Interviewer: We start with a nanobody against a bacterial GIY-YIG domain-containing protein.

The target sequence is: MSESRGCWYIYLIRCGDGSLYTGITTDVSRRLAEHRDTDGKGKGAKSLRGKQPLTIAFSTTVGSRSAALKIEYAIKQLGKADKEALLSQQLDLDTLKSLSQSDE

The starting nanobody is: QVQLVESGGGLVQAGGSLRLSCAASGSDISRYIMGWYRQAPGKQRELVATILVSGRAYYADSVKGRFTISRDNAKNTVYLQMNSLKPEDTAVYYCRHPNGGGPGSPPYWGQGTQVTVSS

In silico complex, binder last:
């Protein structure tokens, strides 16, 4: 039986305290609803609890789960200044791919 | 308006080195992600290297280990050191500034500098 081949997304959430959360998913709308946890089922990330409101600052398809994981890891290694500059200036697929290929 | 002037290109034999410069005016580049792109004849422009605000740098696979992007914020200039050049590196090289002017604003590009690598 073949595994699902759903398209994977990278997304960044702006939290109520001004912080940014990076995640991956096959369904951004569903995952955001889980993080908002308005029906109390606890499916969202624990680190986002109490940080309402949550809004999608950026999302894009990146293809495979493997590609999404590499990009997520690369973004999570960036300091706040770099993340904020990416969001406001140049967060696109080409830049995301170059981040995942870094040897730093 | 932002202006970018690339320089340092030329003809070089394979294995050689060149250092490209991108002098910026009209914007303090210390606040911006900067990058180098290249375009060979008949091909689309492609990303070569990116430098983040922190100085953290990223490279296309085809140039990793051979090219180094850097910036000198005091001189408002971005550099690309190109070592171990190959004929496949032949292209016009462009500096890119993201603009930062809000939704839909196009990036700024320089006029480009030609790099030709002979075998």
């Amino acid at each position: 039986m073949s595994e699902s081949r759903g398209c994977w997304y990278i997304y960044l959430i702006r939290c109520g305290d001004g912080s940014l959360y990076t995640g991956i998913t096959t369904d951004v709308s569903r995952r955001l609803a889980e993080h908002r946890d308005t029906d109390g089922k606890g499916k969202g990330a624990k680190s986002l609890r109490g940080k309402q409101p949550l809004t999608i600052a950026f999302s894009t398809t990146v293809g495979s789960r493997s590609a999404a994981l590499k990009i997520e890891y690369a973004i999570k290694q960036l300091g706040k200044a770099d993340k904020e500059a990416l969001l406001s200036q140049q967060l696109d697929l080409d830049t995301l791919k170059s981040l995942s290929q870094s040897d730093e | 308006q932002v202006q970018l002037v690339e320089s340092g290109g030329g003809l070089v034999q394979a294995g050689g080195s060149l250092r490209l410069s991108c002098a910026a005016s009209g914007s303090d580049i210390s606040r911006y992600i900067m990058g180098w792109y290249r375009q060979a004849p008949g091909k689309q422009r492609e990303l070569v290297a990116t430098i983040l605000v922190s100085g953290r740098a990223y490279y296309a696979d085809s140039v990793k280990g051979r090219f180094t992007i850097s910036r000198d914020n005091a001189k408002n200039t971005v550099y690309l050191q190109m070592n171990s050049l190959k004929p496949e590196d032949t292209a016009v090289y462009y500096c890119r500034h993201p603009n930062g002017g809000g939704p839909g604003s196009p990036p700024y590009w320089g006029q480009g500098t030609q790099v030709t690598v002979s075998s």

How does it sit?

Designer: It lies against a mostly helical patch near the target's C-terminus. Numbering sequentially along each chain, with no antibody scheme, binder R31, Y32 and I33 in CDR1 gather around target Q89, while framework Y37 and CDR3's R96 hydrogen-bond to target Q90. In CDR2, V53 and S54 hydrogen-bond to target D82, and Y58 rests against target L99 and S102. All these structures, and every gain, loss or tie we discuss, are computational estimates, not measurements.

Interviewer: Each variant is compared with the parent sequence, the best design up to that point. What does Y32→G do in the binder's CDR1?

Designer: Computed binding goes down. The tyrosine lies against target Q89, which glycine hardly reaches, and binder R31 loses its backbone hydrogen bond to that glutamine. Binder L52 and R56 gain contacts with target L99 and Q77, but these do not compensate. Glycine may leave the loop too flexible.

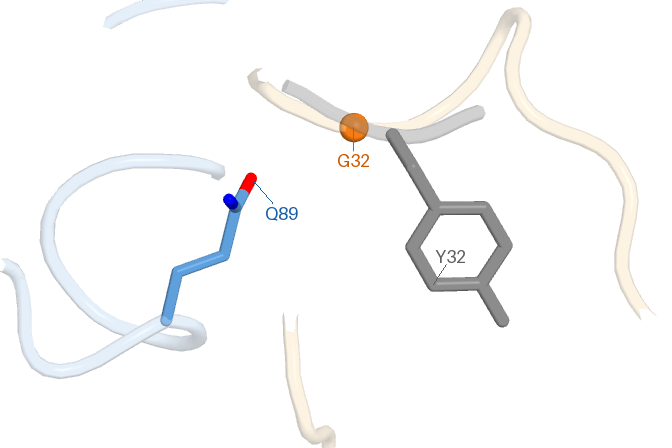
Y32→G beside target Q89, with the old side chain in gray, the new residue in orange and the target in blue. Dashes in these pictures mark polar contacts in a single prediction; only those that persist from model to model count as bonds in the text.

Interviewer: And next door, I33→L?

Designer: That is computed to be unfavorable. Isoleucine nestles against target A85, L86 and Q90. Leucine keeps L86 and the backbone hydrogen bond to target Q89, but lets go of A85 and Q90. The two are equal in size, so isoleucine's branch near the backbone probably fits this surface better.

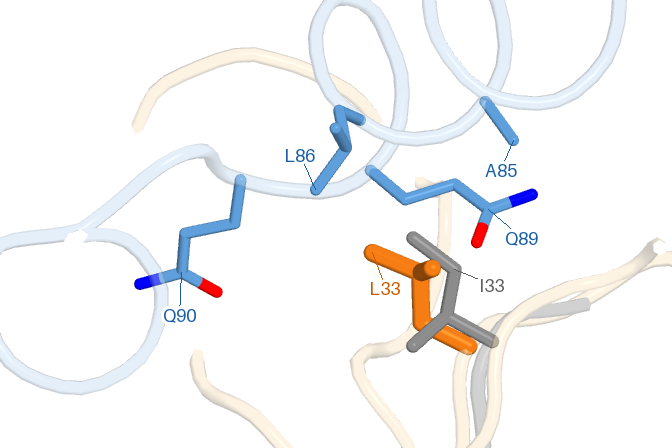
I33→L with target A85, L86, Q89 and Q90.

Interviewer: What about Y59→D in CDR2?

Designer: It ranks higher and becomes the parent sequence. The tyrosine only grazes target Q101, and the aspartate only grazes target S98. Elsewhere, binder L47 gains contact with target D94, while binder Y32 comes away from Q89. The nanobody may settle a little differently, but the local contacts don't explain the gain.

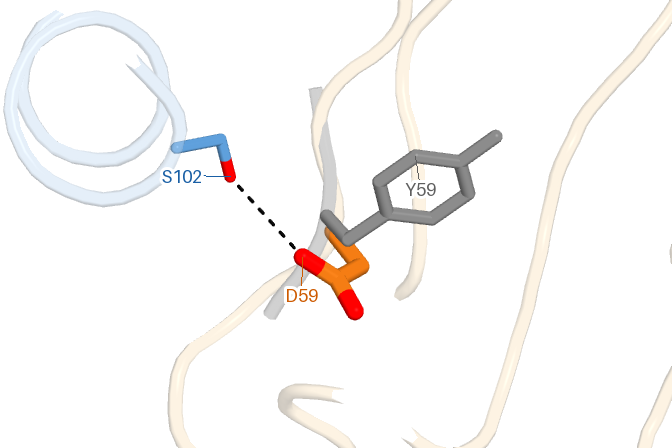
Y59→D shown with target S102.

Interviewer: How does T50→P fare in the same loop?

Designer: The modelled interaction gets stronger, so proline is carried forward with D59. Threonine merely brushes target T95 and S98, whereas the proline ring sits against S98. A compact, nonpolar ring plausibly fits this helical face more closely, and it may also stiffen the start of CDR2.

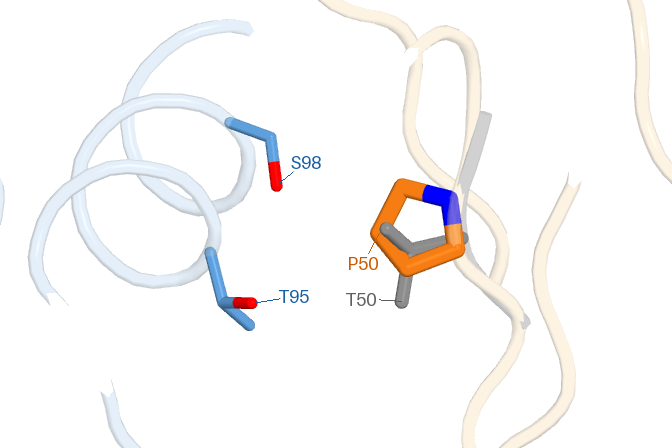
T50→P facing target T95 and S98.

Interviewer: In CDR3, what happens with R96→W?

Designer: The variant ranks lower. Arginine both leans on target Q90 and hydrogen-bonds to it, while tryptophan keeps the contact without the bond. This mutation alone cannot tell us whether the missing bond or the bulky ring is responsible.

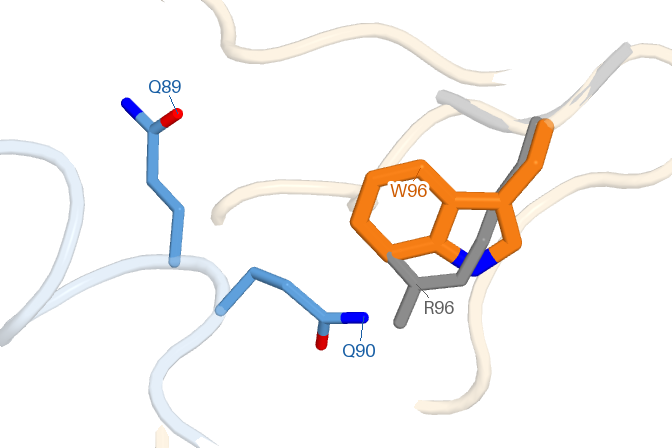
R96→W near target Q89 and Q90.

Interviewer: Back in CDR2, what about S54→Y?

Designer: Computed binding drops sharply. Serine hydrogen-bonds to target D82 through both its backbone and its hydroxyl. Tyrosine keeps the backbone bond and lies against target A81 and D82, but the side-chain bond disappears, as does binder I33's contact with Q90. Tyrosine's hydroxyl probably sits too far out to serve the aspartate as serine's does.

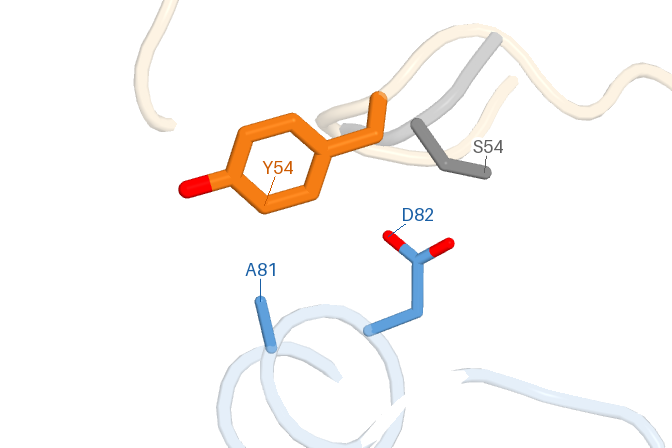
S54→Y with target A81 and D82.

Interviewer: And its neighbor, V53→W?

Designer: That is computed to be strongly unfavorable. Valine fits against target A81, D82 and A85, with a backbone hydrogen bond to D82. With tryptophan, the prediction finds no reliable placement, so I cannot describe new contacts. A likely reading is that the large ring has no room so close to the helix.

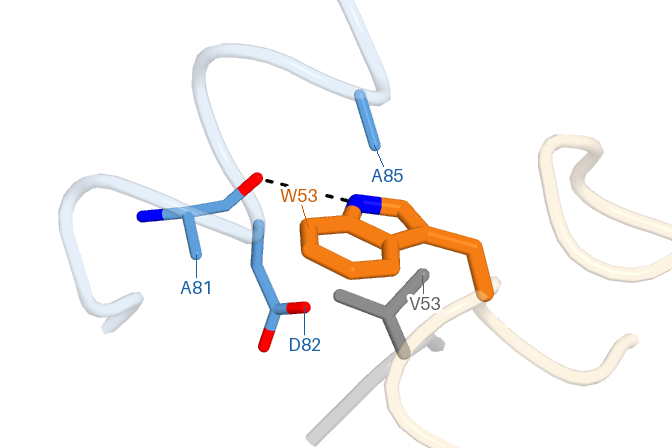
V53→W shown with target A81, D82 and A85.

Interviewer: What does D59→N do?

Designer: Computed binding is essentially unchanged, and aspartate stays. Both residues make only glancing contact with target S98 and Q101. Since the neutral amide does about as well, the earlier gain over tyrosine probably doesn't depend on negative charge.

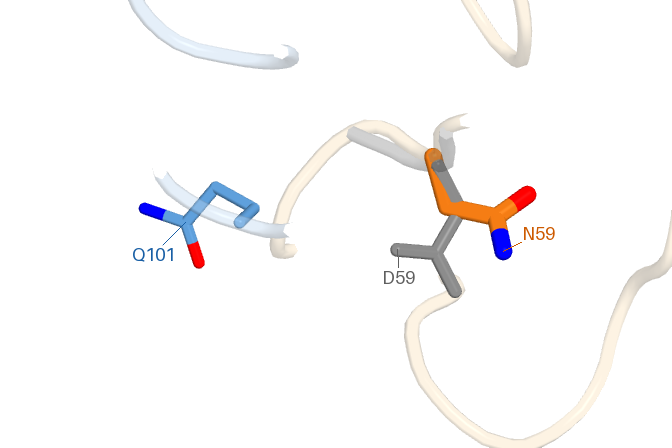
D59→N near target Q101.

Interviewer: What about Y58→G, just before it in CDR2?

Designer: Computed binding goes up, and glycine joins P50 and D59 in the parent sequence. The tyrosine covers target S98, L99 and S102, whereas glycine scarcely touches the target, and binder D61 loses a contact with target Q101. But binder L52 now reaches L99, R56 hydrogen-bonds to the L99 backbone, and D59 forms a backbone-to-backbone hydrogen bond with S98. Removing the ring seems to let the surrounding strand draw closer.

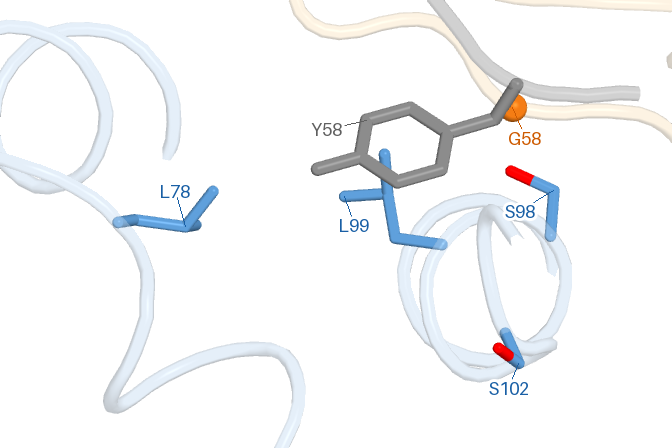
Y58→G among target L78, S98, L99 and S102.

Interviewer: How does P98→D fare in the binder's CDR3?

Designer: The modelled interaction gets much weaker. Proline rests against target Q89, and aspartate touches both Q89 and Q90. However, binder Y37 loses its hydrogen bond to Q90, I33 loses contact with that same residue, and V53 comes away from target A81. Trading a rigid ring for a charged group may disturb the arrangement around the glutamines and shift the whole fit.

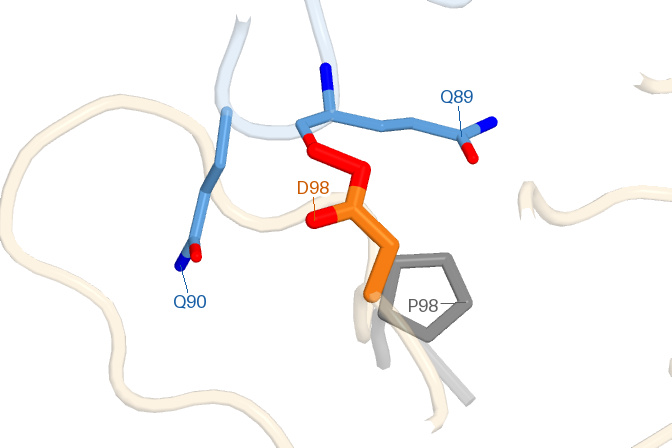
P98→D beside target Q89 and Q90.

Interviewer: And R56→K in CDR2?

Designer: It ranks about level, so arginine remains. Arginine lies along target L78, hydrogen-bonds to the L99 backbone and forms a salt bridge with target D103. Lysine retains only the L78 contact. Those polar links apparently add little, perhaps because water competes for them near the target's tail.

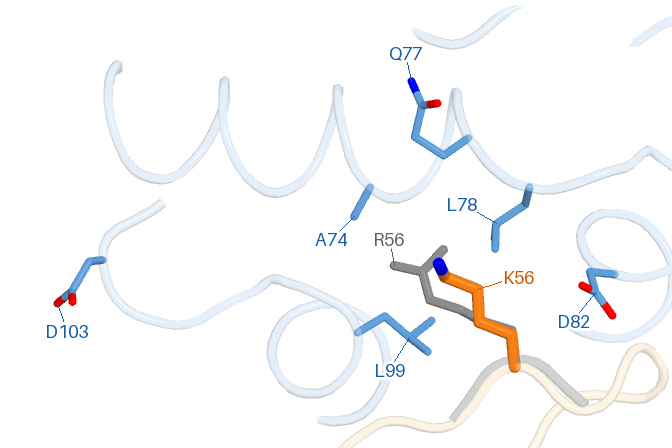
R56→K with target A74, Q77, L78, D82, L99 and D103.

Interviewer: What happens with P50→L?

Designer: The mutation is computed to be neutral, and proline is kept. Proline contacts target T95 and S98, while leucine contacts T95 and L99. That suggests moderate nonpolar bulk matters more here than proline's rigidity.

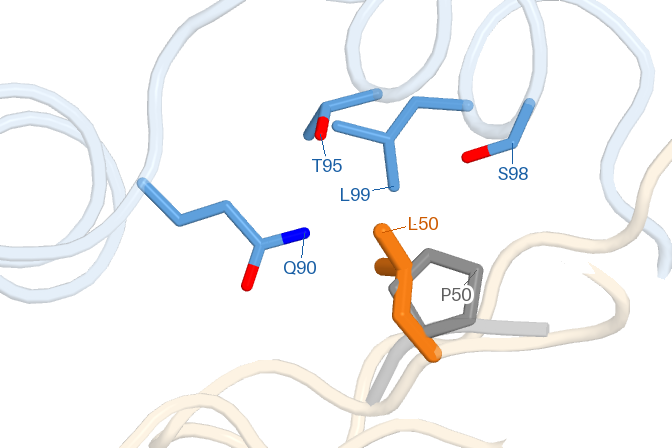
P50→L with target Q90, T95, S98 and L99.

Interviewer: What about R96→Y?

Designer: The modelled interaction holds steady, and the parent sequence stands. Tyrosine stays against target Q90 without arginine's hydrogen bond. So that bond looks dispensable, and tryptophan's loss more likely reflects its size or shape, although it is assessed on an earlier parent sequence.

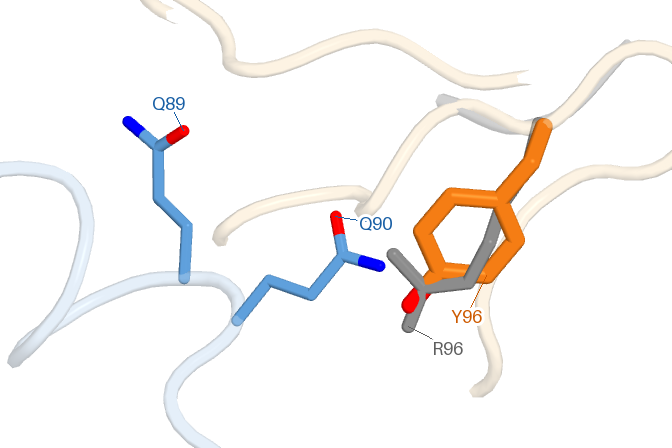
R96→Y next to target Q89 and Q90.

Interviewer: And R96→K?

Designer: Computed binding stays about the same, so arginine is retained. Lysine keeps the positive charge but loses the hydrogen bond and only skims target Q90. Even close contact with the glutamine seems optional from this position.

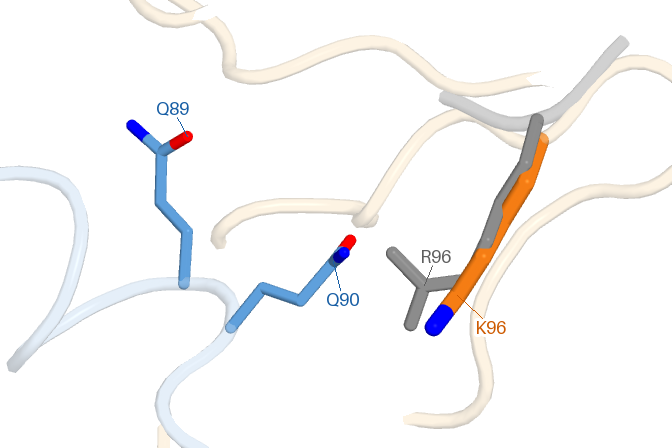
R96→K alongside target Q89 and Q90.

Interviewer: Returning to CDR2, what does V53→F do?

Designer: It ranks lower. Phenylalanine keeps the backbone hydrogen bond to target D82 and the contact with A81, but loses valine's snug fit against D82 and A85. Binder I33 gains contact with target Q89, while binder D61 loses a hydrogen bond to Q101. Together with the larger drop for tryptophan, this points to a space suited to a small side chain.

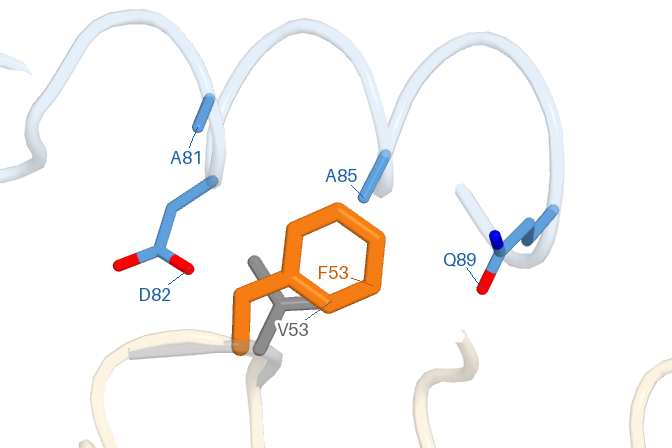
V53→F with target A81, D82, A85 and Q89.

Interviewer: How about P50→W?

Designer: The modelled interaction weakens. Tryptophan keeps proline's contacts with target T95 and S98, adds L99 and hydrogen-bonds to S98. Further away, binder Y32 gains contact with Q89, but I33 trades target L86 and Q90 for L91, and Y37 switches its hydrogen bond from Q90 to target D92. The large ring seems to win local contacts by pushing the rest of the interface out of register.

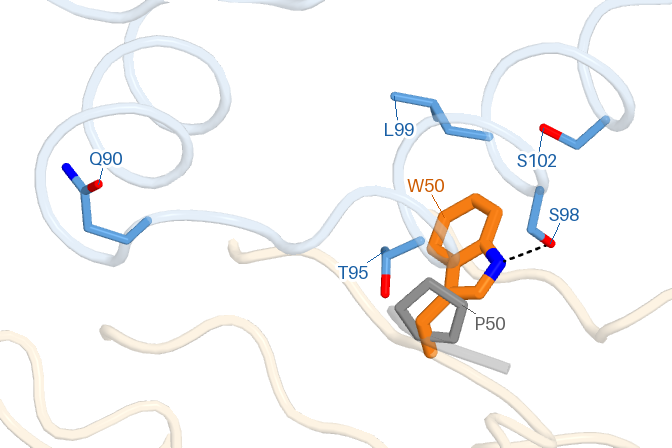
P50→W among target Q90, T95, S98, L99 and S102.

Interviewer: And G58→N?

Designer: Computed binding falls steeply, so glycine stays. Where glycine hardly meets the target, asparagine touches S98 and S102 and hydrogen-bonds to the S98 backbone, and binder D61 regains its contact with Q101. But the backbone-to-backbone bond between binder D59 and target S98 is lost. That bond is absent with tyrosine at 58 too, so either side chain may obstruct the strand's close approach.

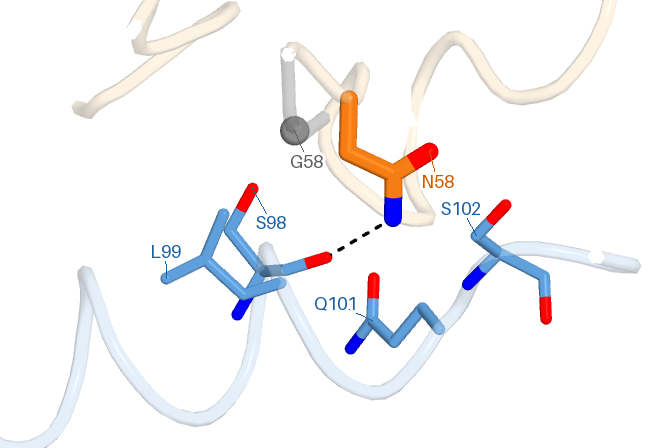
G58→N with target S98, L99, Q101 and S102.

Interviewer: Which design comes out best overall?

Designer: The one carrying T50→P, Y58→G and Y59→D, all in CDR2. It ranks far higher than the start and its predicted interface is confident, though whether it really binds is unknown.

Its sequence is: QVQLVESGGGLVQAGGSLRLSCAASGSDISRYIMGWYRQAPGKQRELVAPILVSGRAGDADSVKGRFTISRDNAKNTVYLQMNSLKPEDTAVYYCRHPNGGGPGSPPYWGQGTQVTVSS

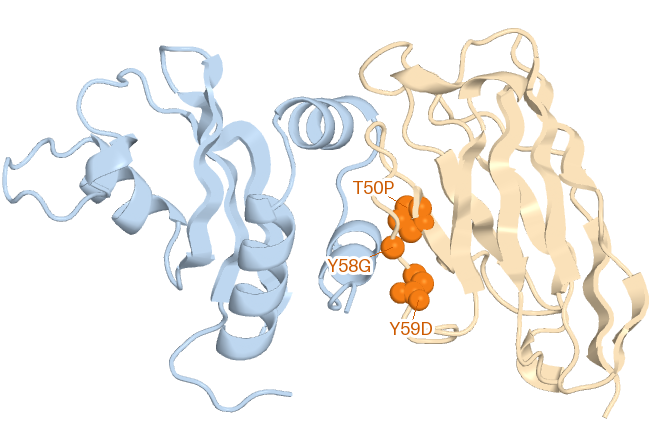
The whole final complex, with the target in pale blue, the binder in pale orange and the side chains that differ from the start as orange spheres.

Interviewer: So what does this target want from a binder?

Designer: The predictions favor a close fit in three areas. Around target A81, D82 and A85, they favor a small hydrophobic residue at binder 53 and a short hydrogen-bond donor at 54, as valine and serine provide, with L52 alongside covering target L78, L86 and L99. Around target Q89 and Q90, they favor isoleucine at binder 33, proline over aspartate at 98, tyrosine over glycine at 32, and an undisturbed hydrogen bond from Y37. Along target T95 to L99, they favor a moderate nonpolar residue at binder 50, either proline or leucine, glycine at 58, and aspartate or asparagine at 59, with that residue's backbone free to meet S98.

There is more latitude at binder 56, where lysine matches arginine, and at 96, where lysine and tyrosine both do. The predictions disfavor aromatic rings at 53 and 54, tryptophan at 50 and 96, and tyrosine or asparagine at 58. Above all, they argue against adding local contacts at the expense of the fit around D82, Q90 and S98.